The target is the GrdX protein from Synergistota.

Target sequence: MSCRRLLVTNNPLLRNTIPSCDFVDGNSLSVLLRSRDFVHMGWVLLSHPLYGNLRPHQHPYRSVLLERPAGEPRPPLDLQSLEYVENALGVYSAEKERILSDKGMPGTVRDDYAFIDAELMKESLSRYGLWPRESLKTDH

Starting minibinder: MSDAALKLAFFQQFNEYREDYGMSPEEAYEETIEKFADLRDDFEGFDEAPKFLYRIFKFWLNR

Predicted starting complex, target first:
Amino acid sequence: MSCRRLLVTNNPLLRNTIPSCDFVDGNSLSVLLRSRDFVHMGWVLLSHPLYGNLRPHQHPYRSVLLERPAGEPRPPLDLQSLEYVENALGVYSAEKERILSDKGMPGTVRDDYAFIDAELMKESLSRYGLWPRESLKTDH
Amino acid sequence: MSDAALKLAFFQQFNEYREDYGMSPEEAYEETIEKFADLRDDFEGFDEAPKFLYRIFKFWLNR
Repeated sequence: MSCRRLLVTNNPLLRNTIPSCDFVDGNSLSVLLRSRDFVHMGWVLLSHPLYGNLRPHQHPYRSVLLERPAGEPRPPLDLQSLEYVENALGVYSAEKERILSDKGMPGTVRDDYAFIDAELMKESLSRYGLWPRESLKTDH
Repeated sequence: MSDAALKLAFFQQFNEYREDYGMSPEEAYEETIEKFADLRDDFEGFDEAPKFLYRIFKFWLNR
């Protein structure tokens, strides 16, 4: 493989499912901040950081798919990726006090939200080869 | 439509009713159930989506 792909997420279900994962122990704003760090290191967004048309108070998890261009020891900053991640940070920062957290959430509800986020990301993760076939048991 | 896709559809509709229509969690839950009621006979596992949404609705109702 001539490039590297990475999932940045705070979703524990995706952490356990996706081998190429950078897990963030924090809220969705923390995921976006971490993703911006990757963009400044030359990684390019493969997914829209505001996927699923979900607002910061409607779900506790956010997942961002990134790719490092092949053959570049110092890839240039991708300005489109930066624009998208900064816009997403603006949305989350404006609603910082309303960001839904999974802390204190009943375990069954937490699992429900983790499932929703995974389903929203499933096609993108499969398209870019990060979704391992054996870790998904929907065929049964 | 898969069971997972149906759950997602219920969840997204519930959020739309709550956020864009200004409905209470109870109103949004009831309207969502009614909107998809015609699909009950189209899916063997249909009732899993209302059960799924019920857990989320109760969480919001009790906040």

All structures and binding effects here were computed, and none has been tested experimentally.

The first variant changed R to M at position 55, in the binder's third helix, where arginine formed a salt bridge with target D112. Compared with the starting design, it gave looser predicted binding. Methionine only grazed target T108, V109 and D112. It is long but uncharged, so losing the charge pair was the likely cost, and the start remained the incumbent.

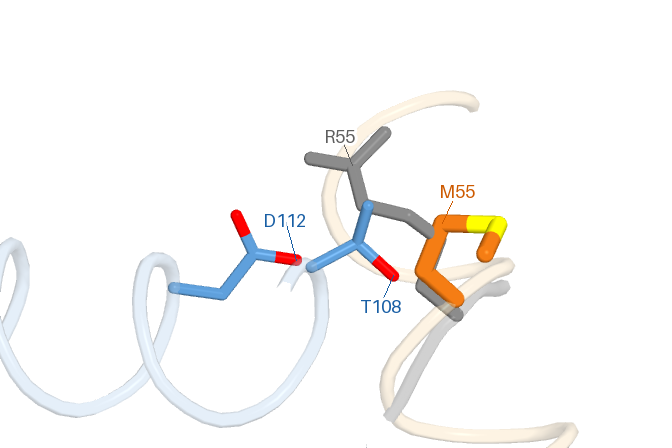
R to M at binder position 55, with the old side chain in gray, the new one in orange, and target T108 and D112 in blue. Each close-up shows one of several predicted models, with close polar atoms joined by dashes; the discussion ignores those that don't recur across predictions.

In the binder's first helix, L to G at position 8 replaced a leucine that rested against target I116 and L120. The modeled complex seemed more loosely bound. Glycine kept just a trace of contact with I116. Having no side chain, it probably left this hydrophobic patch uncovered, and it may also have made the helix less stable.

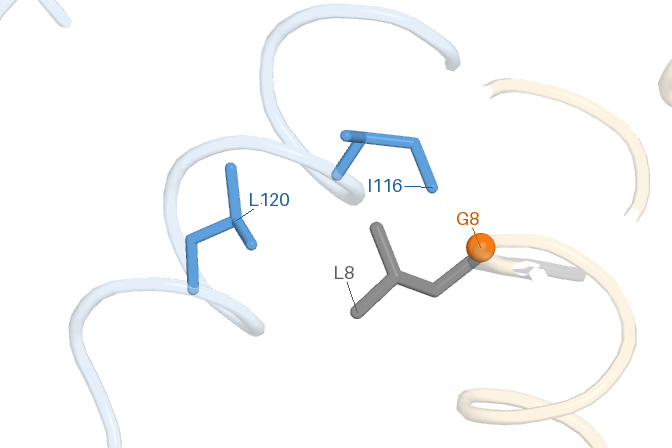
L to G at binder position 8, beside target I116 and L120.

F to W at position 59 enlarged a third-helix ring that sat against target L100, M105, P106 and V109. When this was modeled, the stability of the complex was essentially unaffected. Tryptophan met the same four residues, suggesting that the patch accepted either aromatic ring but had little use for the extra area. The binder kept F59.

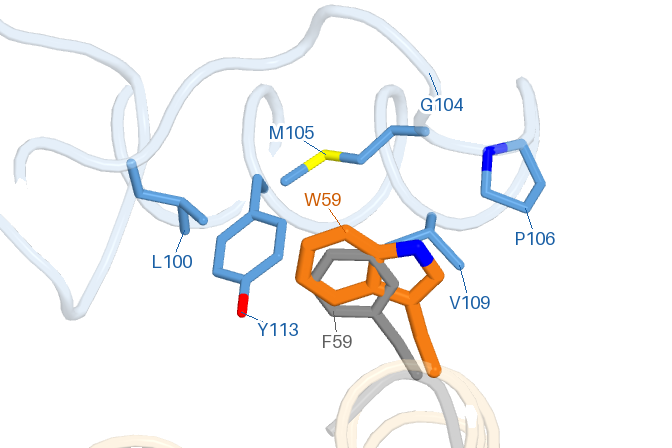
F to W at binder position 59, among target L100, G104, M105, P106, V109 and Y113.

On the same helix, F to M at position 52 replaced a ring that touched target D112, F115 and I116. The model estimated that this greatly boosted binding, and the variant became the incumbent. Methionine stayed against D112 and I116 but gave up F115. Elsewhere, binder E19 gained a hydrogen bond to target Q58, while binder D20 lost its salt bridge to target R55. A flexible hydrophobic chain may have seated better than a rigid ring, though the contacts alone did not explain so large a gain.

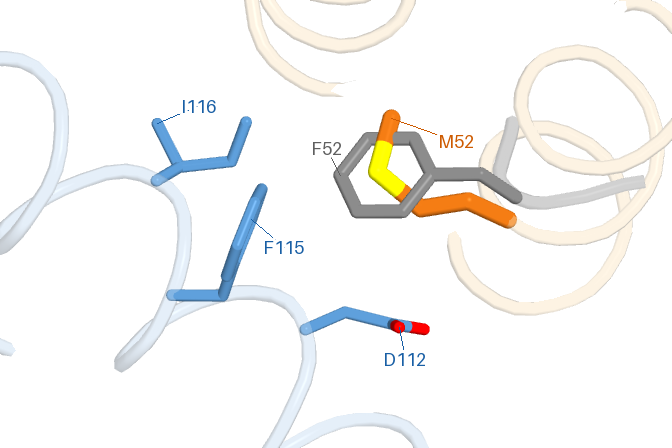
F to M at binder position 52, beside target D112, F115 and I116.

With binder M52 carried forward, I to S at position 56 altered the residue one helical turn along, which leaned on target D112. This variant was predicted to bind far less strongly than the incumbent. Serine made no lasting target contact, binder M52 lost target I116, and binder W60 lost target H57. The first helix gained contacts, including a hydrogen bond from binder Q12 to the backbone of target G52 and the return of D20's salt bridge. These apparently could not replace the packing that isoleucine supported.

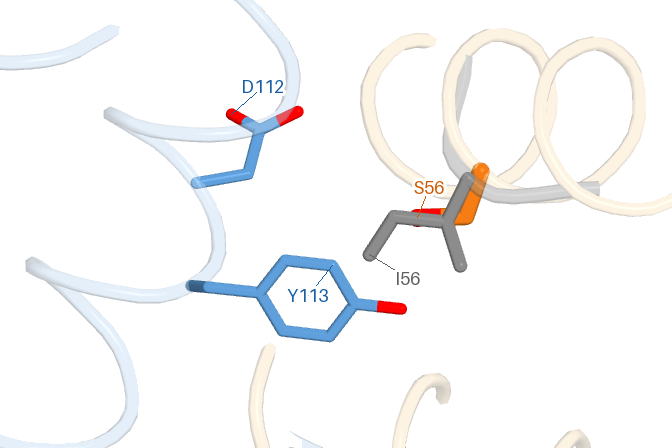
I to S at binder position 56, near target D112 and Y113.

K to I at position 7 replaced a first-helix lysine that lay against target F115. Relative to the incumbent, it produced looser computed binding. Isoleucine met target I116 and L120 instead, and the binder shifted its pose. Binder A4, L8 and F11 lost target F115, I116 and Y113, respectively, while binder L8, F11 and N15 picked up target G52, Q58 and R55. The new hydrophobic side chain may have competed for the patch that L8 already covered, pulling the helix out of place.

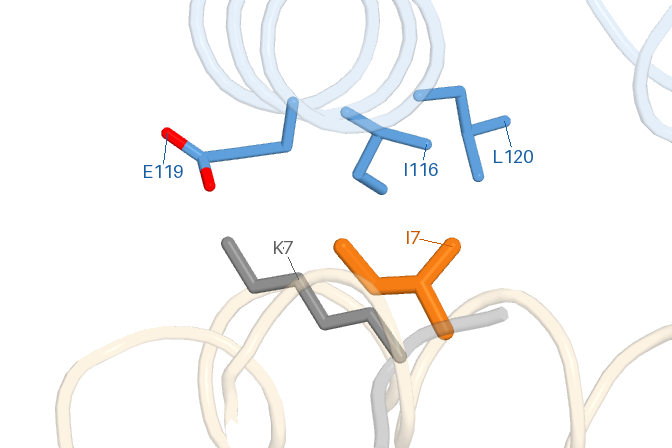
K to I at binder position 7, with the old binder laid onto the new pose near target I116, E119 and L120.

D to P at position 38 changed a residue in the binder's second helix that had no stable contact with the target. The modeled complex seemed about as tightly bound as before. Proline did not engage the target either. It often disrupts helices, but any local effect here apparently mattered little to the interface, and the change was not kept.

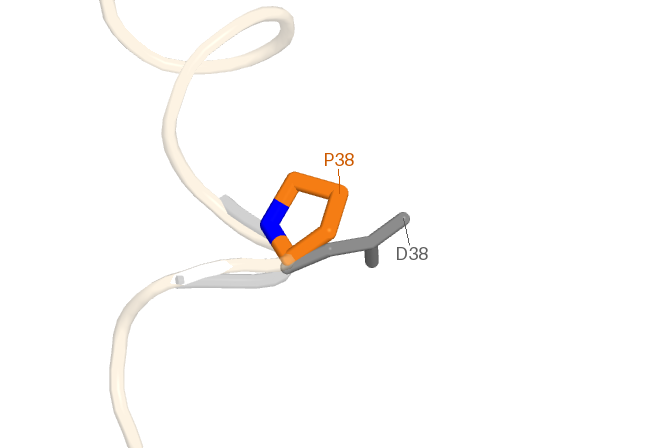
D to P at binder position 38, with no target residue close enough to draw.

I to Y at position 56 put an aromatic ring in place of the isoleucine next to target D112. In the model, the complex was strongly destabilized. Tyrosine lay against target Y113 and hydrogen-bonded to the backbone of target Q58, but no longer packed against D112. The site probably suited a compact hydrophobic group, and a new hydrogen bond need not pay for a poorer fit.

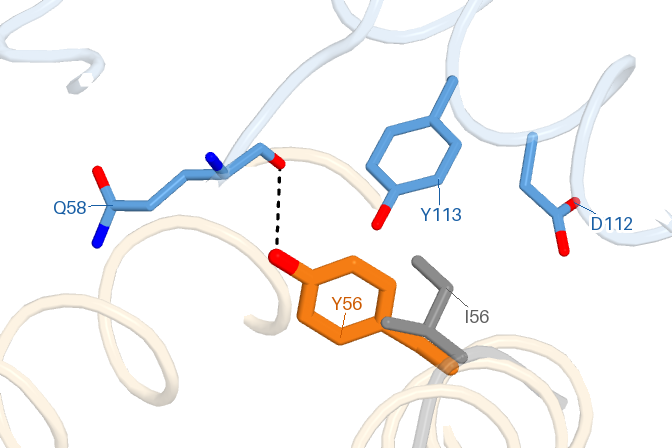
I to Y at binder position 56, with target Q58, D112 and Y113.

N to D at position 15 swapped an amide for an acid where the first helix touched target Q58. The model estimated little change in binding. Aspartate only brushed Q58, and binder W60 lost target H57, while binder D20 regained its salt bridge with target R55. These gains and losses may have offset one another, and the incumbent kept N15.

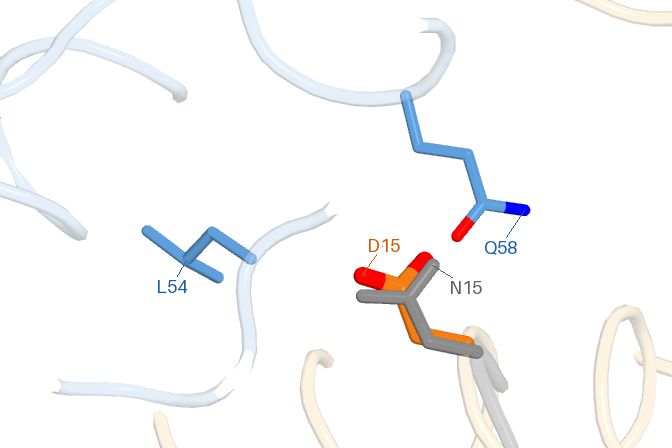
N to D at binder position 15, near target L54 and Q58.

F to N at position 36 replaced a second-helix phenylalanine that made no consistent target contact. The variant was expected to bind about as strongly as the incumbent. Asparagine also stayed clear of the target, which probably explained why such different chemistry mattered so little to binding. The binder retained F36.

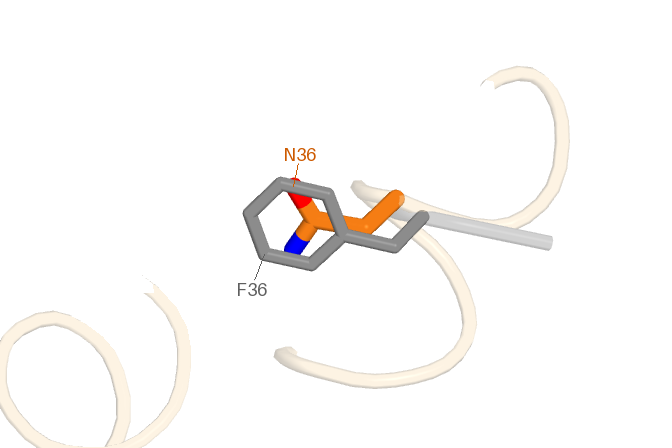
F to N at binder position 36, with no target residue near enough to show.

Q to E at position 13 added a negative charge on the first helix, at a glutamine with no regular partner on the target. Predicted binding was roughly equivalent to the incumbent's. Glutamate found no partner either, although binder E19 now rested against target H57. The charge presumably sat too far from the interface to matter, and it was not carried forward.

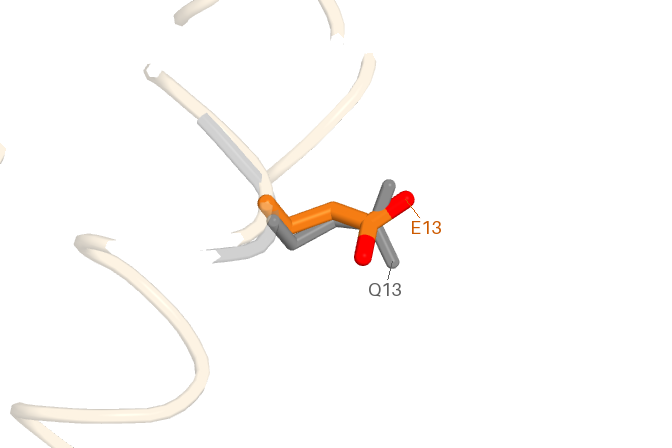
Q to E at binder position 13, with no target residue within drawing range.

I to K at position 56 placed a positive charge where isoleucine touched target D112. With this change, the modeled complex seemed far more loosely bound. Lysine formed no salt bridge with D112, and instead lay against target Y113 and hydrogen-bonded to it. Binder W60 lost both its own hydrogen bond to Y113 and its contact with target L100. As with serine and tyrosine, losing a compact nonpolar group was the likely problem, here compounded by competition with the neighboring tryptophan.

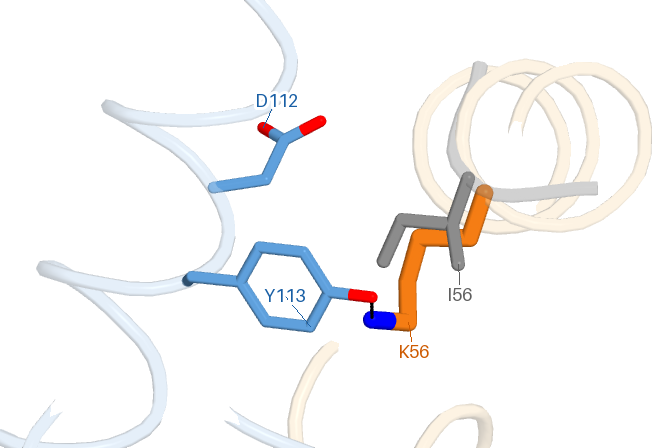
I to K at binder position 56, beside target D112 and Y113.

R to E at position 55 reversed the charge of the binder residue that paired with target D112. When this was modeled, the complex was destabilized. Glutamate merely skimmed target T108 and V109. Binder L8 and I56 lost their packing against target I116 and D112, respectively, and binder E19 lost its hydrogen bond to target Q58. The missing salt bridge was again the probable cause, perhaps with some repulsion between the two acids.

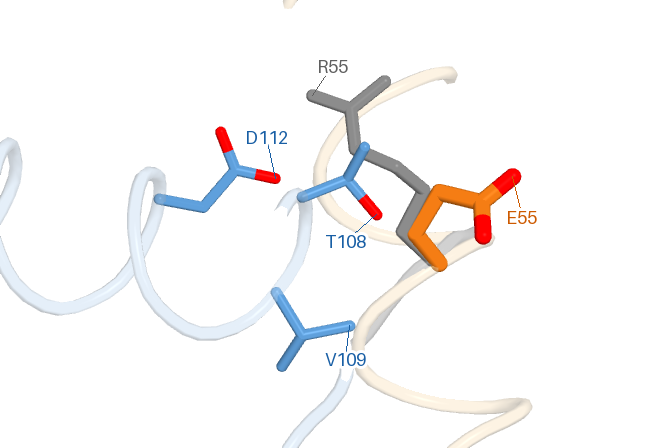
R to E at binder position 55, near target T108, V109 and D112.

R to L at position 55 exchanged the same salt-bridging arginine for a hydrophobic residue well suited to helices. The model estimated that this diminished binding. Leucine made only glancing contact with target T108 and V109, and binder I56 came away from target D112. There seemed to be too little nonpolar surface within reach to make up for the charge pair.

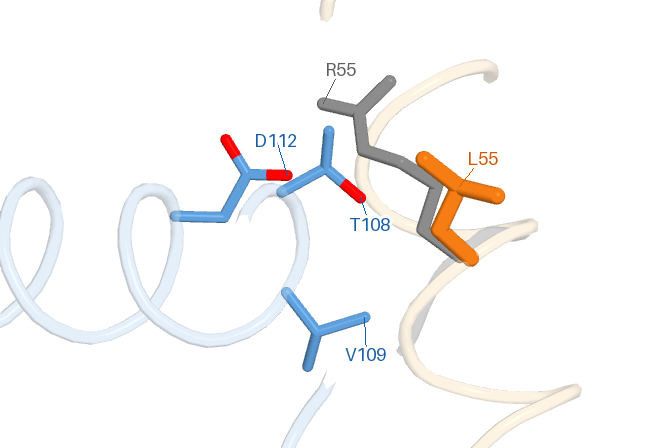
R to L at binder position 55, with target T108, V109 and D112.

M to T at position 52 shortened the binder side chain that spanned target D112 and I116. This variant was predicted to bind much less strongly than the incumbent. Threonine kept D112 but missed I116, and binder L8 lost that target residue too. Short, polar and branched near the backbone, threonine probably lacked the reach to cover the hydrophobic surface.

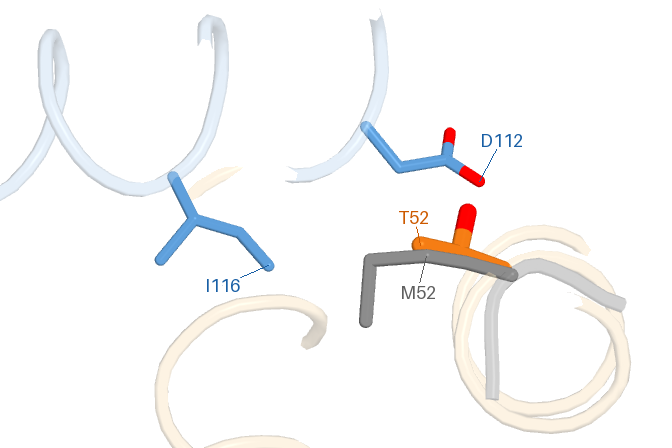
M to T at binder position 52, beside target D112 and I116.

R to M at position 55 was then tried in the binder carrying M52, where arginine still paired with target D112. It produced looser predicted binding than the incumbent. Methionine scarcely reached target T108 and V109, binder I56 lost target D112, and binder E19 lost its hydrogen bond to target Q58. The salt bridge thus appeared to matter with either phenylalanine or methionine at position 52.

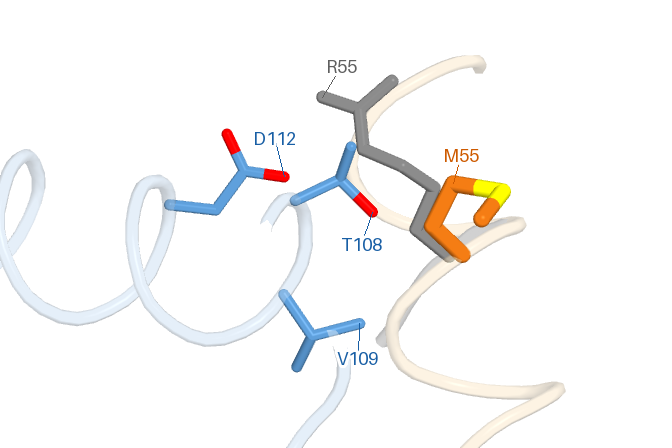
R to M at binder position 55, near target T108, V109 and D112.

M to K at position 52 put a charged chain of similar length in place of the methionine against target D112 and I116. The modeled complex seemed far more loosely bound. No reliable pose emerged, so the new contacts could not be read. A plausible inference was that this site needed nonpolar character as well as reach, even with an aspartate nearby.

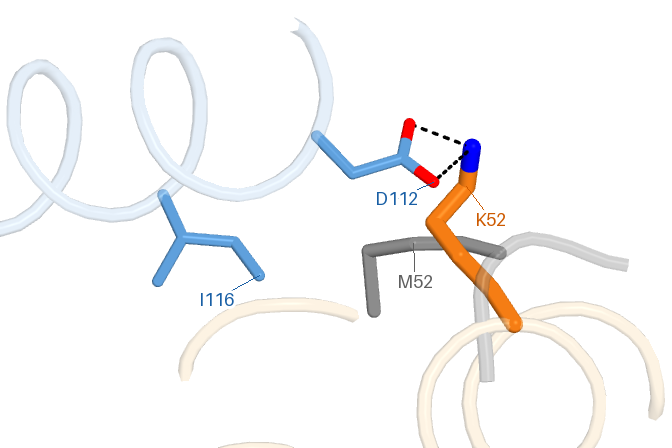
M to K at binder position 52, with target D112 and I116.

E to D at position 19 shortened a first-helix acid that touched target R55 and hydrogen-bonded to target H57 and Q58. When this was modeled, the complex was stabilized, and the variant became the incumbent. Aspartate kept both hydrogen bonds and rested against H57 instead of R55. With one fewer methylene, it may have held the same partners at a smaller cost in flexibility.

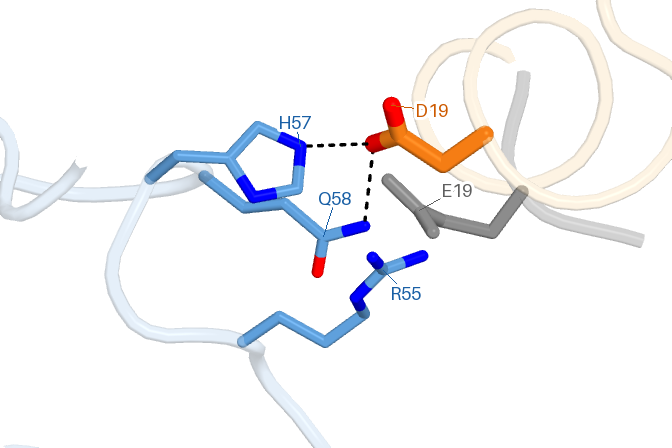
E to D at binder position 19, beside target R55, H57 and Q58.

The best design overall combined F to M at position 52 with E to D at position 19. It was predicted to bind far more strongly than the start, and its interface was modeled with confidence.

Final sequence: MSDAALKLAFFQQFNEYRDDYGMSPEEAYEETIEKFADLRDDFEGFDEAPKMLYRIFKFWLNR

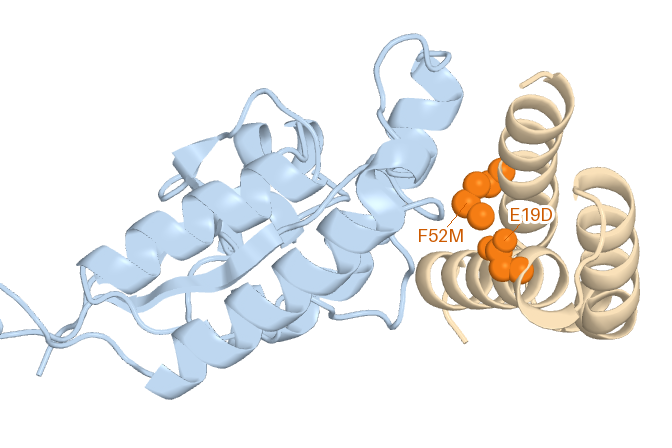
The whole final complex, with the target in pale blue, the binder in pale orange, and the side chains that differ from the start as orange spheres.

Taken together, the predictions favored a binder whose third helix fitted closely around target D112, Y113 and I116. Binder position 52 did best with flexible, nonpolar methionine, well ahead of phenylalanine, threonine or lysine. Position 56 favored compact, hydrophobic isoleucine over small polar, aromatic or charged replacements. Position 55 favored arginine, paired with target D112, over hydrophobic or acidic residues. Either phenylalanine or tryptophan at position 59 covered the patch around target M105 and P106, while binder W60, which was never varied, hydrogen-bonded to target Y113.

On the binder's first helix, the predictions favored K7 against target F115, leucine at position 8 against target L120, and a short acid at position 19 for target H57 and Q58. Binder A4 and F11 added packing but were not varied, and the changes tried at positions 13, 15, 36 and 38 made little difference. By these estimates, the things to avoid were stripping the side chain from position 8, putting isoleucine at 7, giving up the salt bridge at 55, and placing lysine at 52 or 56, however close target D112 might look.